# Fitting a minibinder to ferrous iron transport protein A

The target is ferrous iron transport protein A from Alteromonadales bacteria. Its binding site spans beta strands, an adjoining loop and neighboring helices, and the 75-residue minibinder meets it with its third and fourth helices.

Target sequence: MVLSDVRIGQRATVTELCLQSITASQRQRLLASGLTPGCAVELVRKAPLGGAVQLQVRGARLCIGSLLAQAITVEVKP

Starting binder: SNVSKEDIERLISLAKNKDYEEVKKILEKMSREELEEILDIILPKAVAAFEISPKLQQAYIKILEIADEVLAEQN

A model of the two together, with the target as the first chain:
Amino acid sequence: MVLSDVRIGQRATVTELCLQSITASQRQRLLASGLTPGCAVELVRKAPLGGAVQLQVRGARLCIGSLLAQAITVEVKP
Amino acid sequence: SNVSKEDIERLISLAKNKDYEEVKKILEKMSREELEEILDIILPKAVAAFEISPKLQQAYIKILEIADEVLAEQN
């Protein structure tokens, strides 16, 4: 599933960044923010429209738009 | 909308200067509805800052964090 499918308060593990829909600059920024394969993320907030999300990653927070949220594949923990 | 453009600009300026104590004082005076409006306005700005400036995004995120704190304290 993609990060945009995760529900508020749900925890997931990043499995892959889909390079087809993001630039090298965007990918570098995501990786520098700690969104690497194997990292845990928690969804803190979703915009009511537009698909923007706020995440908790390694004790820090990050905000990304729907395009980037759809480019990140995750696995939801039981 | 009960939250003015001037209020938003003031919060952003204070957060950029790391004056978080003053940000909290302003937010503590707001109603729950006004705080929720702040969150809805600031989140898209934080998203837009992702590719512009990490420092700018963190200022917006700090406003979101303090607003969440104030909402939690209000129960």

All structures and binding effects here are computed predictions, not laboratory measurements. Each round makes one mutation in the reference, the best binder so far.

## The target's Ile64, Arg29 and Gln26

Round 1. Binder Val47 rests against target Cys63 and Ile64. What follows from mutating valine 47 to phenylalanine?

Result: Predicted affinity falls sharply, and no reliable bound arrangement emerges. The ring probably needs more room than this spot offers.

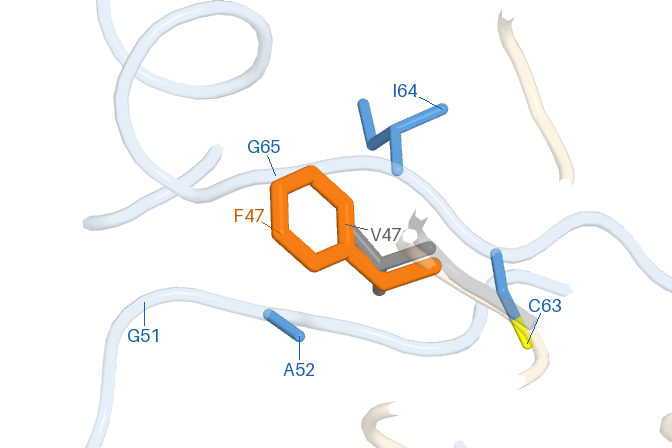
Valine 47 (gray) to phenylalanine (orange), with target residues including Ala52, Cys63 and Ile64 in blue. Throughout, dashed lines are the polar contacts of just the one model drawn; the text follows the consensus of the predictions, so the two can differ.

Round 2. In helix 4, Pro54 leans on target Arg29. Does changing proline 54 to glutamate help?

Result: The ranking is about the same, so proline stays. Glutamate only grazes Arg29, suggesting that nearby opposite charges need not form a useful pair.

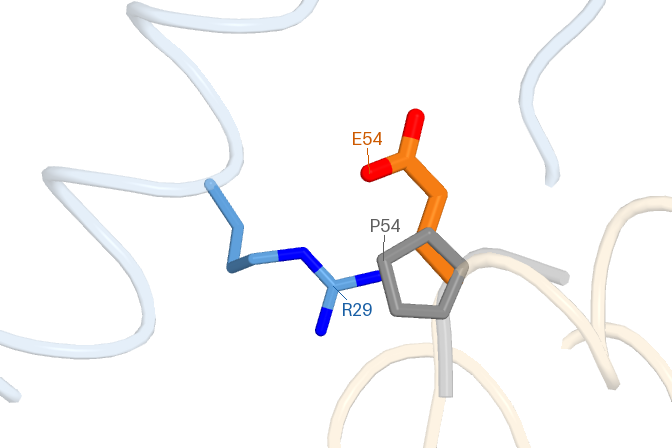
Proline 54 to glutamate, beside target Arg29.

Round 3. Binder Glu51 lies against target Gln26 and hydrogen-bonds to it. What does shortening glutamate 51 to aspartate do?

Result: Predicted affinity is essentially unchanged, and glutamate stays. Aspartate keeps the hydrogen bond, while binder Phe50 takes over the packing against Gln26, which may compensate.

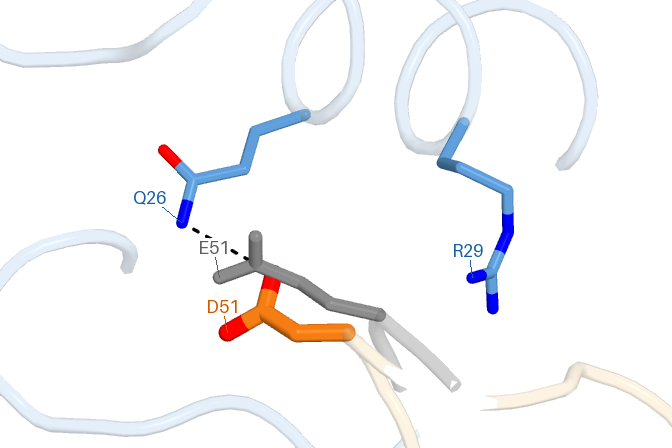
Glutamate 51 to aspartate, with target Gln26 and Arg29.

## The strand arginines and the nonpolar patch

Round 4. Binder Asp68 forms salt bridges with target Arg45 and Arg61. How does aspartate 68 to glycine fare?

Result: It ranks far worse, and the binder cannot be placed with confidence. Glycine removes the charge that complements these arginines and may also loosen helix 4.

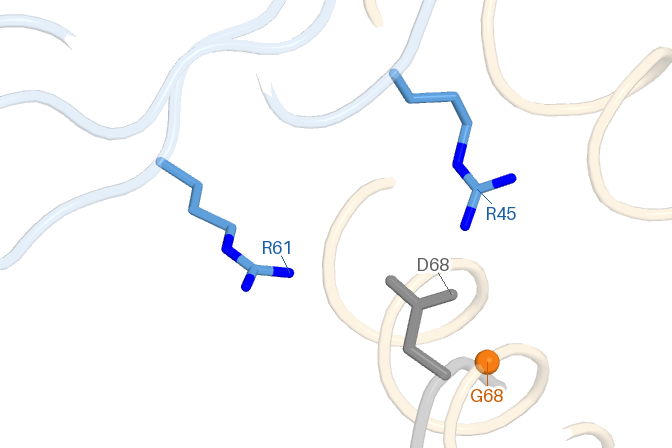
Aspartate 68 to glycine, with target Arg45 and Arg61.

Round 5. Phe50, in helix 3, nestles among target Arg29, Leu30, Leu62, Ile64 and Leu68, with a backbone hydrogen bond to Arg29. What comes of phenylalanine 50 to valine?

Result: The mutation is computed to be strongly unfavorable, leaving the binding geometry uncertain. Valine is probably too short to fill this largely nonpolar patch.

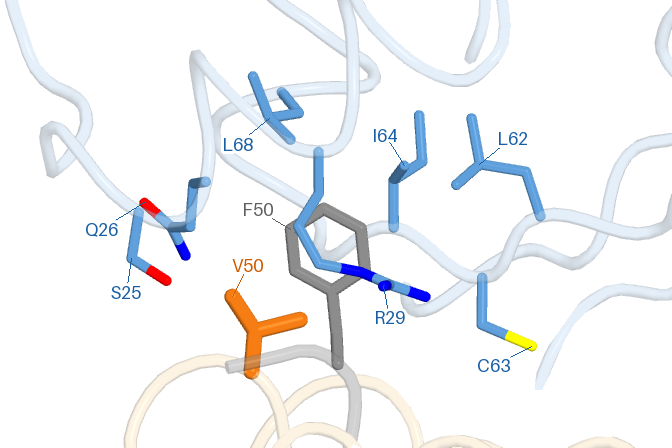
Phenylalanine 50 to valine, with target Arg29, Leu62, Ile64 and Leu68.

Round 6. Binder Ile61 lies across target Arg61, Leu62 and Cys63. What is the effect of isoleucine 61 to aspartate?

Result: Predicted affinity is far lower, with no dependable model of the complex. Despite the nearby arginine, replacing nonpolar packing with a partly buried charge is likely costly.

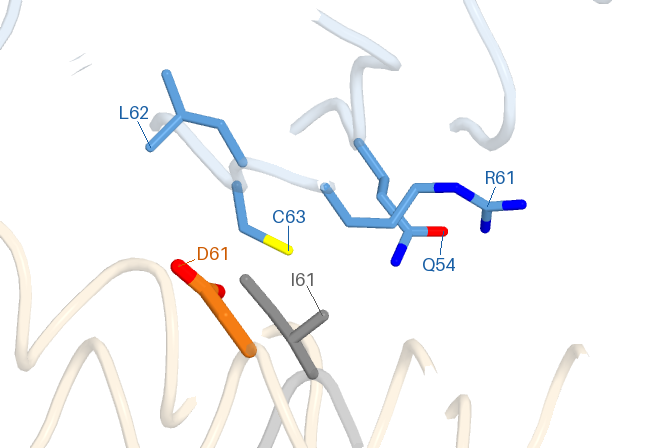
Isoleucine 61 to aspartate, with target Arg61, Leu62 and Cys63.

## Around the target's Cys63

Round 7. Binder Gln57 touches target Cys63 and hydrogen-bonds to its backbone. How does glutamine 57 to methionine compare?

Result: It ranks worse, so the starting design remains the reference. Methionine contacts target Leu62 instead, which apparently does not repay the lost hydrogen bond.

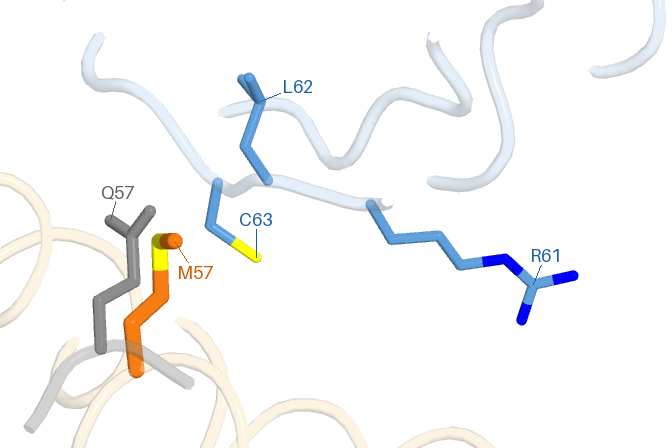
Glutamine 57 to methionine, near target Leu62 and Cys63.

Round 8. Leu43, in helix 3, contacts target Arg45, Ala47 and Cys63. What happens on mutating leucine 43 to phenylalanine?

Result: Predicted affinity rises, and this design becomes the reference. The ring keeps those contacts and adds target Ala52, Val53 and Gln54, while binder Val47 trades Cys63 for Ala52. Broader coverage of the strands and loop likely explains the gain.

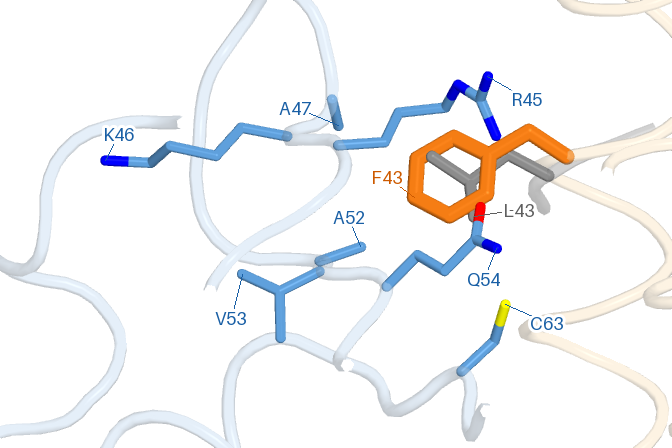
Leucine 43 to phenylalanine, with target Arg45, Ala47, Ala52, Val53 and Gln54.

Round 9. Binder Gln57 still bonds to the backbone of target Cys63. What does glutamine 57 to asparagine, a shorter amide, do?

Result: Predicted affinity falls. Asparagine loses Cys63 and merely brushes target Arg29. Binder Gln58 also loses its hydrogen bond to the backbone of target Arg61, and binder Ile61 its contact with Cys63. Together with round 7, this suggests that both the amide and its reach matter.

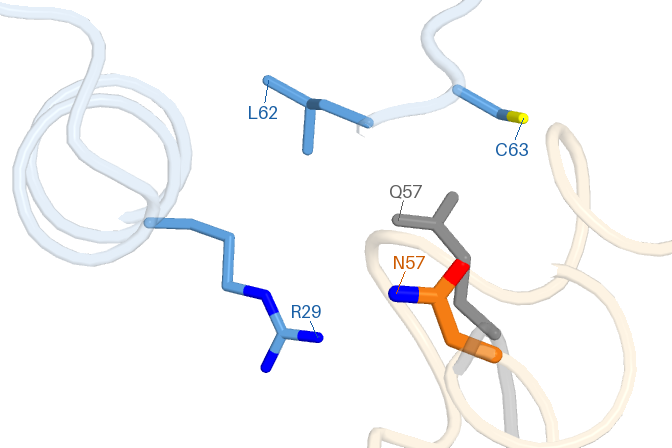
Glutamine 57 to asparagine, with target Arg29, Leu62 and Cys63.

Round 10. Binder Phe50 now touches target Gln26 as well as Arg29, Leu30, Leu62, Ile64 and Leu68. How does phenylalanine 50 to methionine fare?

Result: The design ranks worse. Methionine retains the backbone bond and much of the packing but misses Gln26 and Leu68, and binder Glu65 slips off target Arg61. A flexible chain seems to fill the patch less fully than a ring.

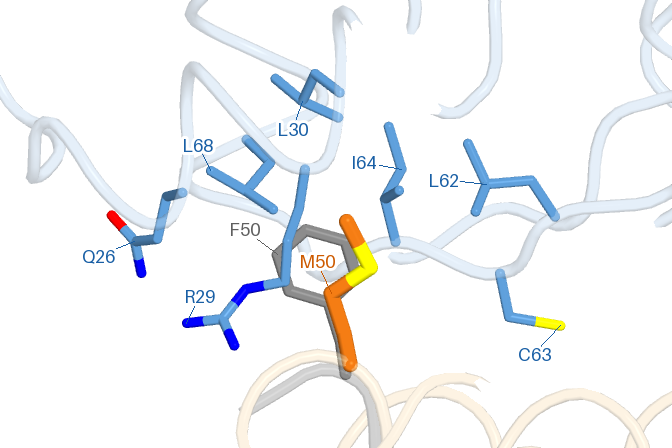
Phenylalanine 50 to methionine, among target Gln26, Arg29, Leu30, Ile64 and Leu68.

Round 11. Leu64, in helix 4, only skims target Arg45, Gln54 and Cys63. What follows from leucine 64 to glutamine?

Result: Predicted affinity holds about level, so the mutation is not kept. Glutamine hydrogen-bonds to Gln54, but binder Phe43 loses target Ala52, and the effects may cancel.

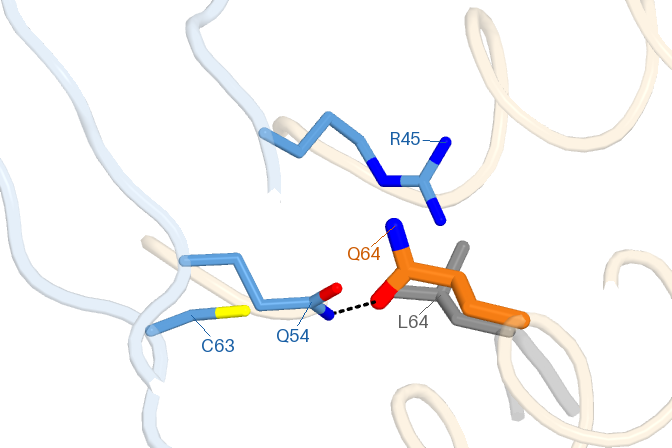
Leucine 64 to glutamine, with target Arg45, Gln54 and Cys63.

## The contact face of binder helix 3

Round 12. Binder Phe43 covers target Arg45, Ala47, Ala52, Val53, Gln54 and Cys63. What is the effect of phenylalanine 43 to serine?

Result: Predicted affinity falls steeply, and no trustworthy placement is found. The order of phenylalanine, then leucine, then serine suggests that this surface rewards nonpolar bulk.

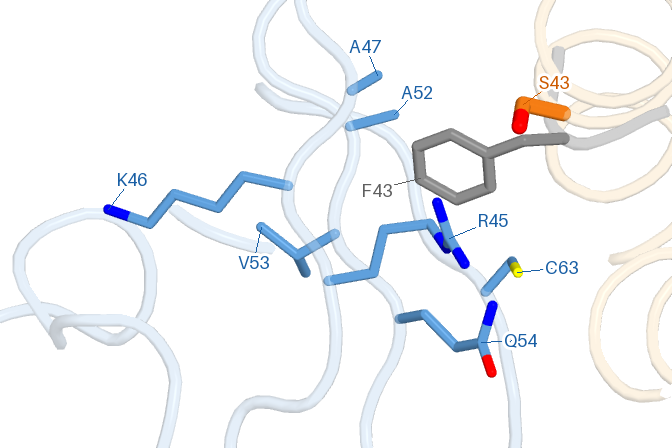
Phenylalanine 43 to serine, with target Arg45, Ala47, Gln54 and Cys63.

Round 13. Binder Ala46 sits against target Cys63. Does changing alanine 46 to methionine help?

Result: The variant ranks far worse, with its bound position unresolved. The helix probably lies too close to the strand here to admit a long side chain.

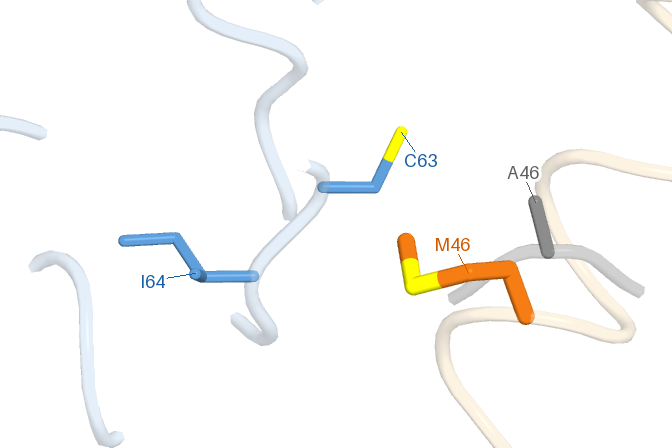
Alanine 46 to methionine, beside target Cys63 and Ile64.

Round 14. Binder Phe50 spans from target Gln26, Arg29 and Leu30 across to Leu62, Ile64 and Leu68. What comes of phenylalanine 50 to isoleucine?

Result: Predicted affinity is lower. Isoleucine makes only glancing contacts, including with Arg29, Ile64 and Leu68. As with valine and methionine, being nonpolar appears insufficient without the ring's size and shape.

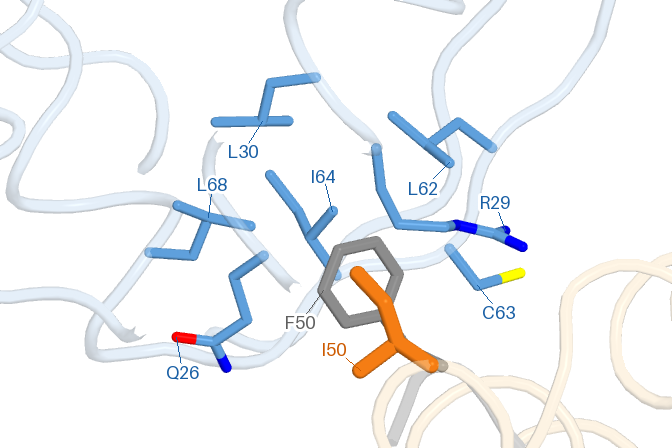
Phenylalanine 50 to isoleucine, with target Gln26, Arg29, Ile64 and Leu68.

Round 15. The methyl group of binder Ala46 faces target Cys63. How does alanine 46 to asparagine compare?

Result: It is computed to be highly unfavorable and yields no convincing complex. Crowding is again plausible, perhaps with the added cost of burying a polar group.

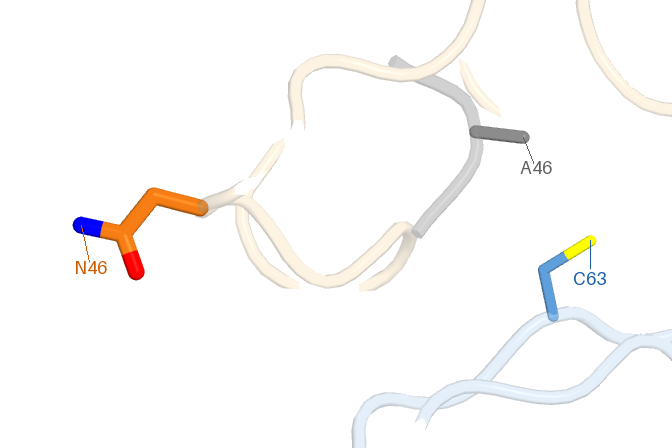
Alanine 46 to asparagine, overlaid on the earlier design's pose beside target Cys63.

## Rim and center of the interface

Round 16. Binder Leu64 remains in faint contact with target Arg45, Gln54 and Cys63. What does leucine 64 to methionine do?

Result: The design ranks better and becomes the reference. Methionine settles against Arg45. Its long, nonpolar chain probably reaches the arginine's hydrocarbon stem better than branched leucine or polar glutamine.

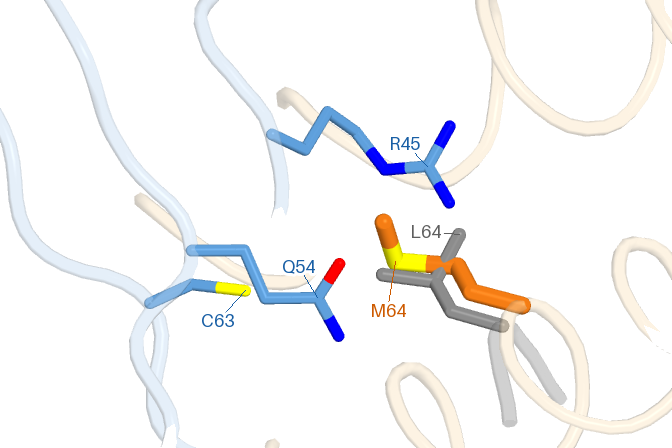
Leucine 64 to methionine, with target Arg45, Gln54 and Cys63.

Round 17. Binder Glu51 touches and hydrogen-bonds to target Gln26, and now has a backbone hydrogen bond with Arg29. How does glutamate 51 to aspartate fare in this setting?

Result: The ranking hardly moves, and glutamate stays. Aspartate keeps only the Gln26 hydrogen bond, while binder Phe50 gains contact with Gln26, possibly compensating as in round 3.

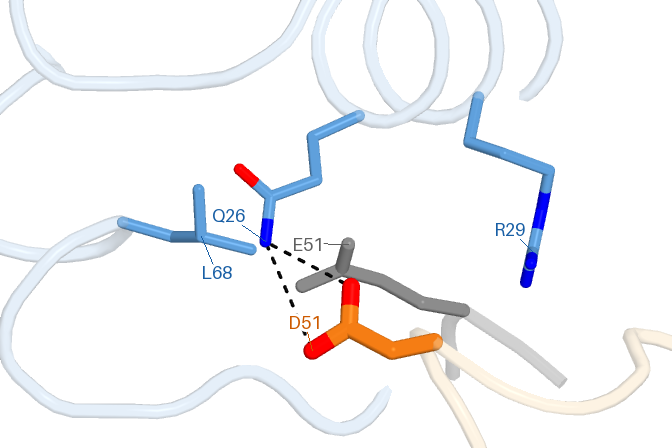
Glutamate 51 to aspartate, with target Gln26, Arg29 and Leu68.

Round 18. Binder Ala46 still rests on target Cys63. What follows from alanine 46 to glycine?

Result: Predicted affinity is much lower. Glycine scarcely reaches Cys63, binder Gln58 loses its bond to target Arg61, and binder Met64 leaves target Arg45. Alanine probably supplies packing and helix stability that glycine lacks, without the crowding of larger residues.

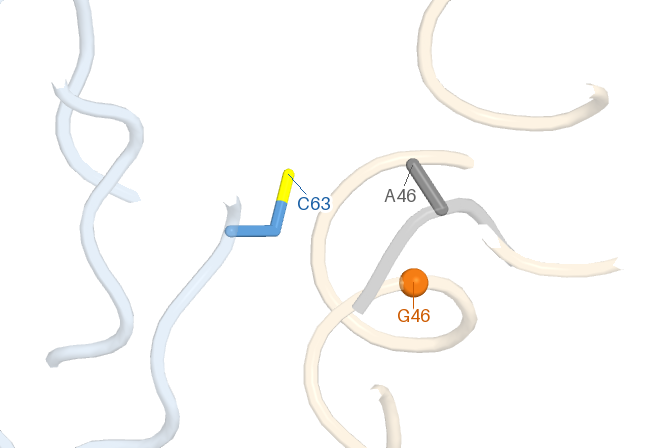
Alanine 46 to glycine, beside target Cys63.

## What this target wants from a binder

The best design carries leucine 43 to phenylalanine and leucine 64 to methionine. It ranks far better than the start, and its interface is predicted with confidence.

Final binder: SNVSKEDIERLISLAKNKDYEEVKKILEKMSREELEEILDIIFPKAVAAFEISPKLQQAYIKIMEIADEVLAEQN

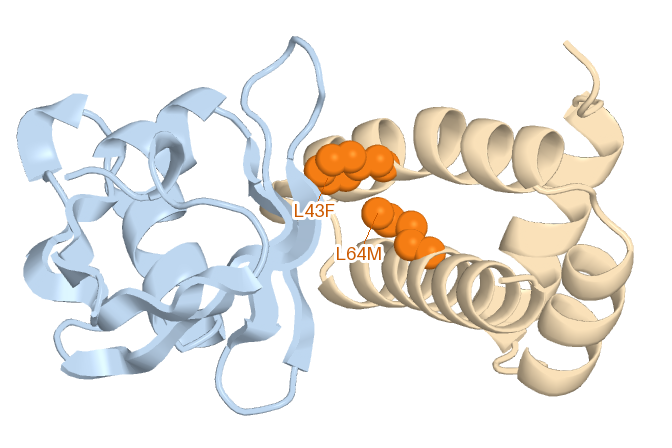
The final complex, with the target pale blue, the binder pale orange and the mutated side chains as orange spheres.

On binder helix 3, the predictions favor phenylalanine at 43, over the target's strands and loop, and at 50, in the patch formed by target Arg29, Leu30, Ile64 and Leu68. Between these rings they favor compact side chains: alanine at 46 and valine at 47.

On helix 4, they favor glutamine at 57 to reach the backbone of target Cys63 and nonpolar isoleucine at 61 along the same strand. Methionine at 64 packs against target Arg45, and aspartate at 68 pairs with its charge. Binder positions 51 and 54 tolerate the acidic replacements tried, without gain.

The predictions argue against replacing either ring with a smaller side chain, adding bulk at 46 or 47, shortening or removing the amide at 57, placing an acid at 61, and putting glycine at 46 or 68.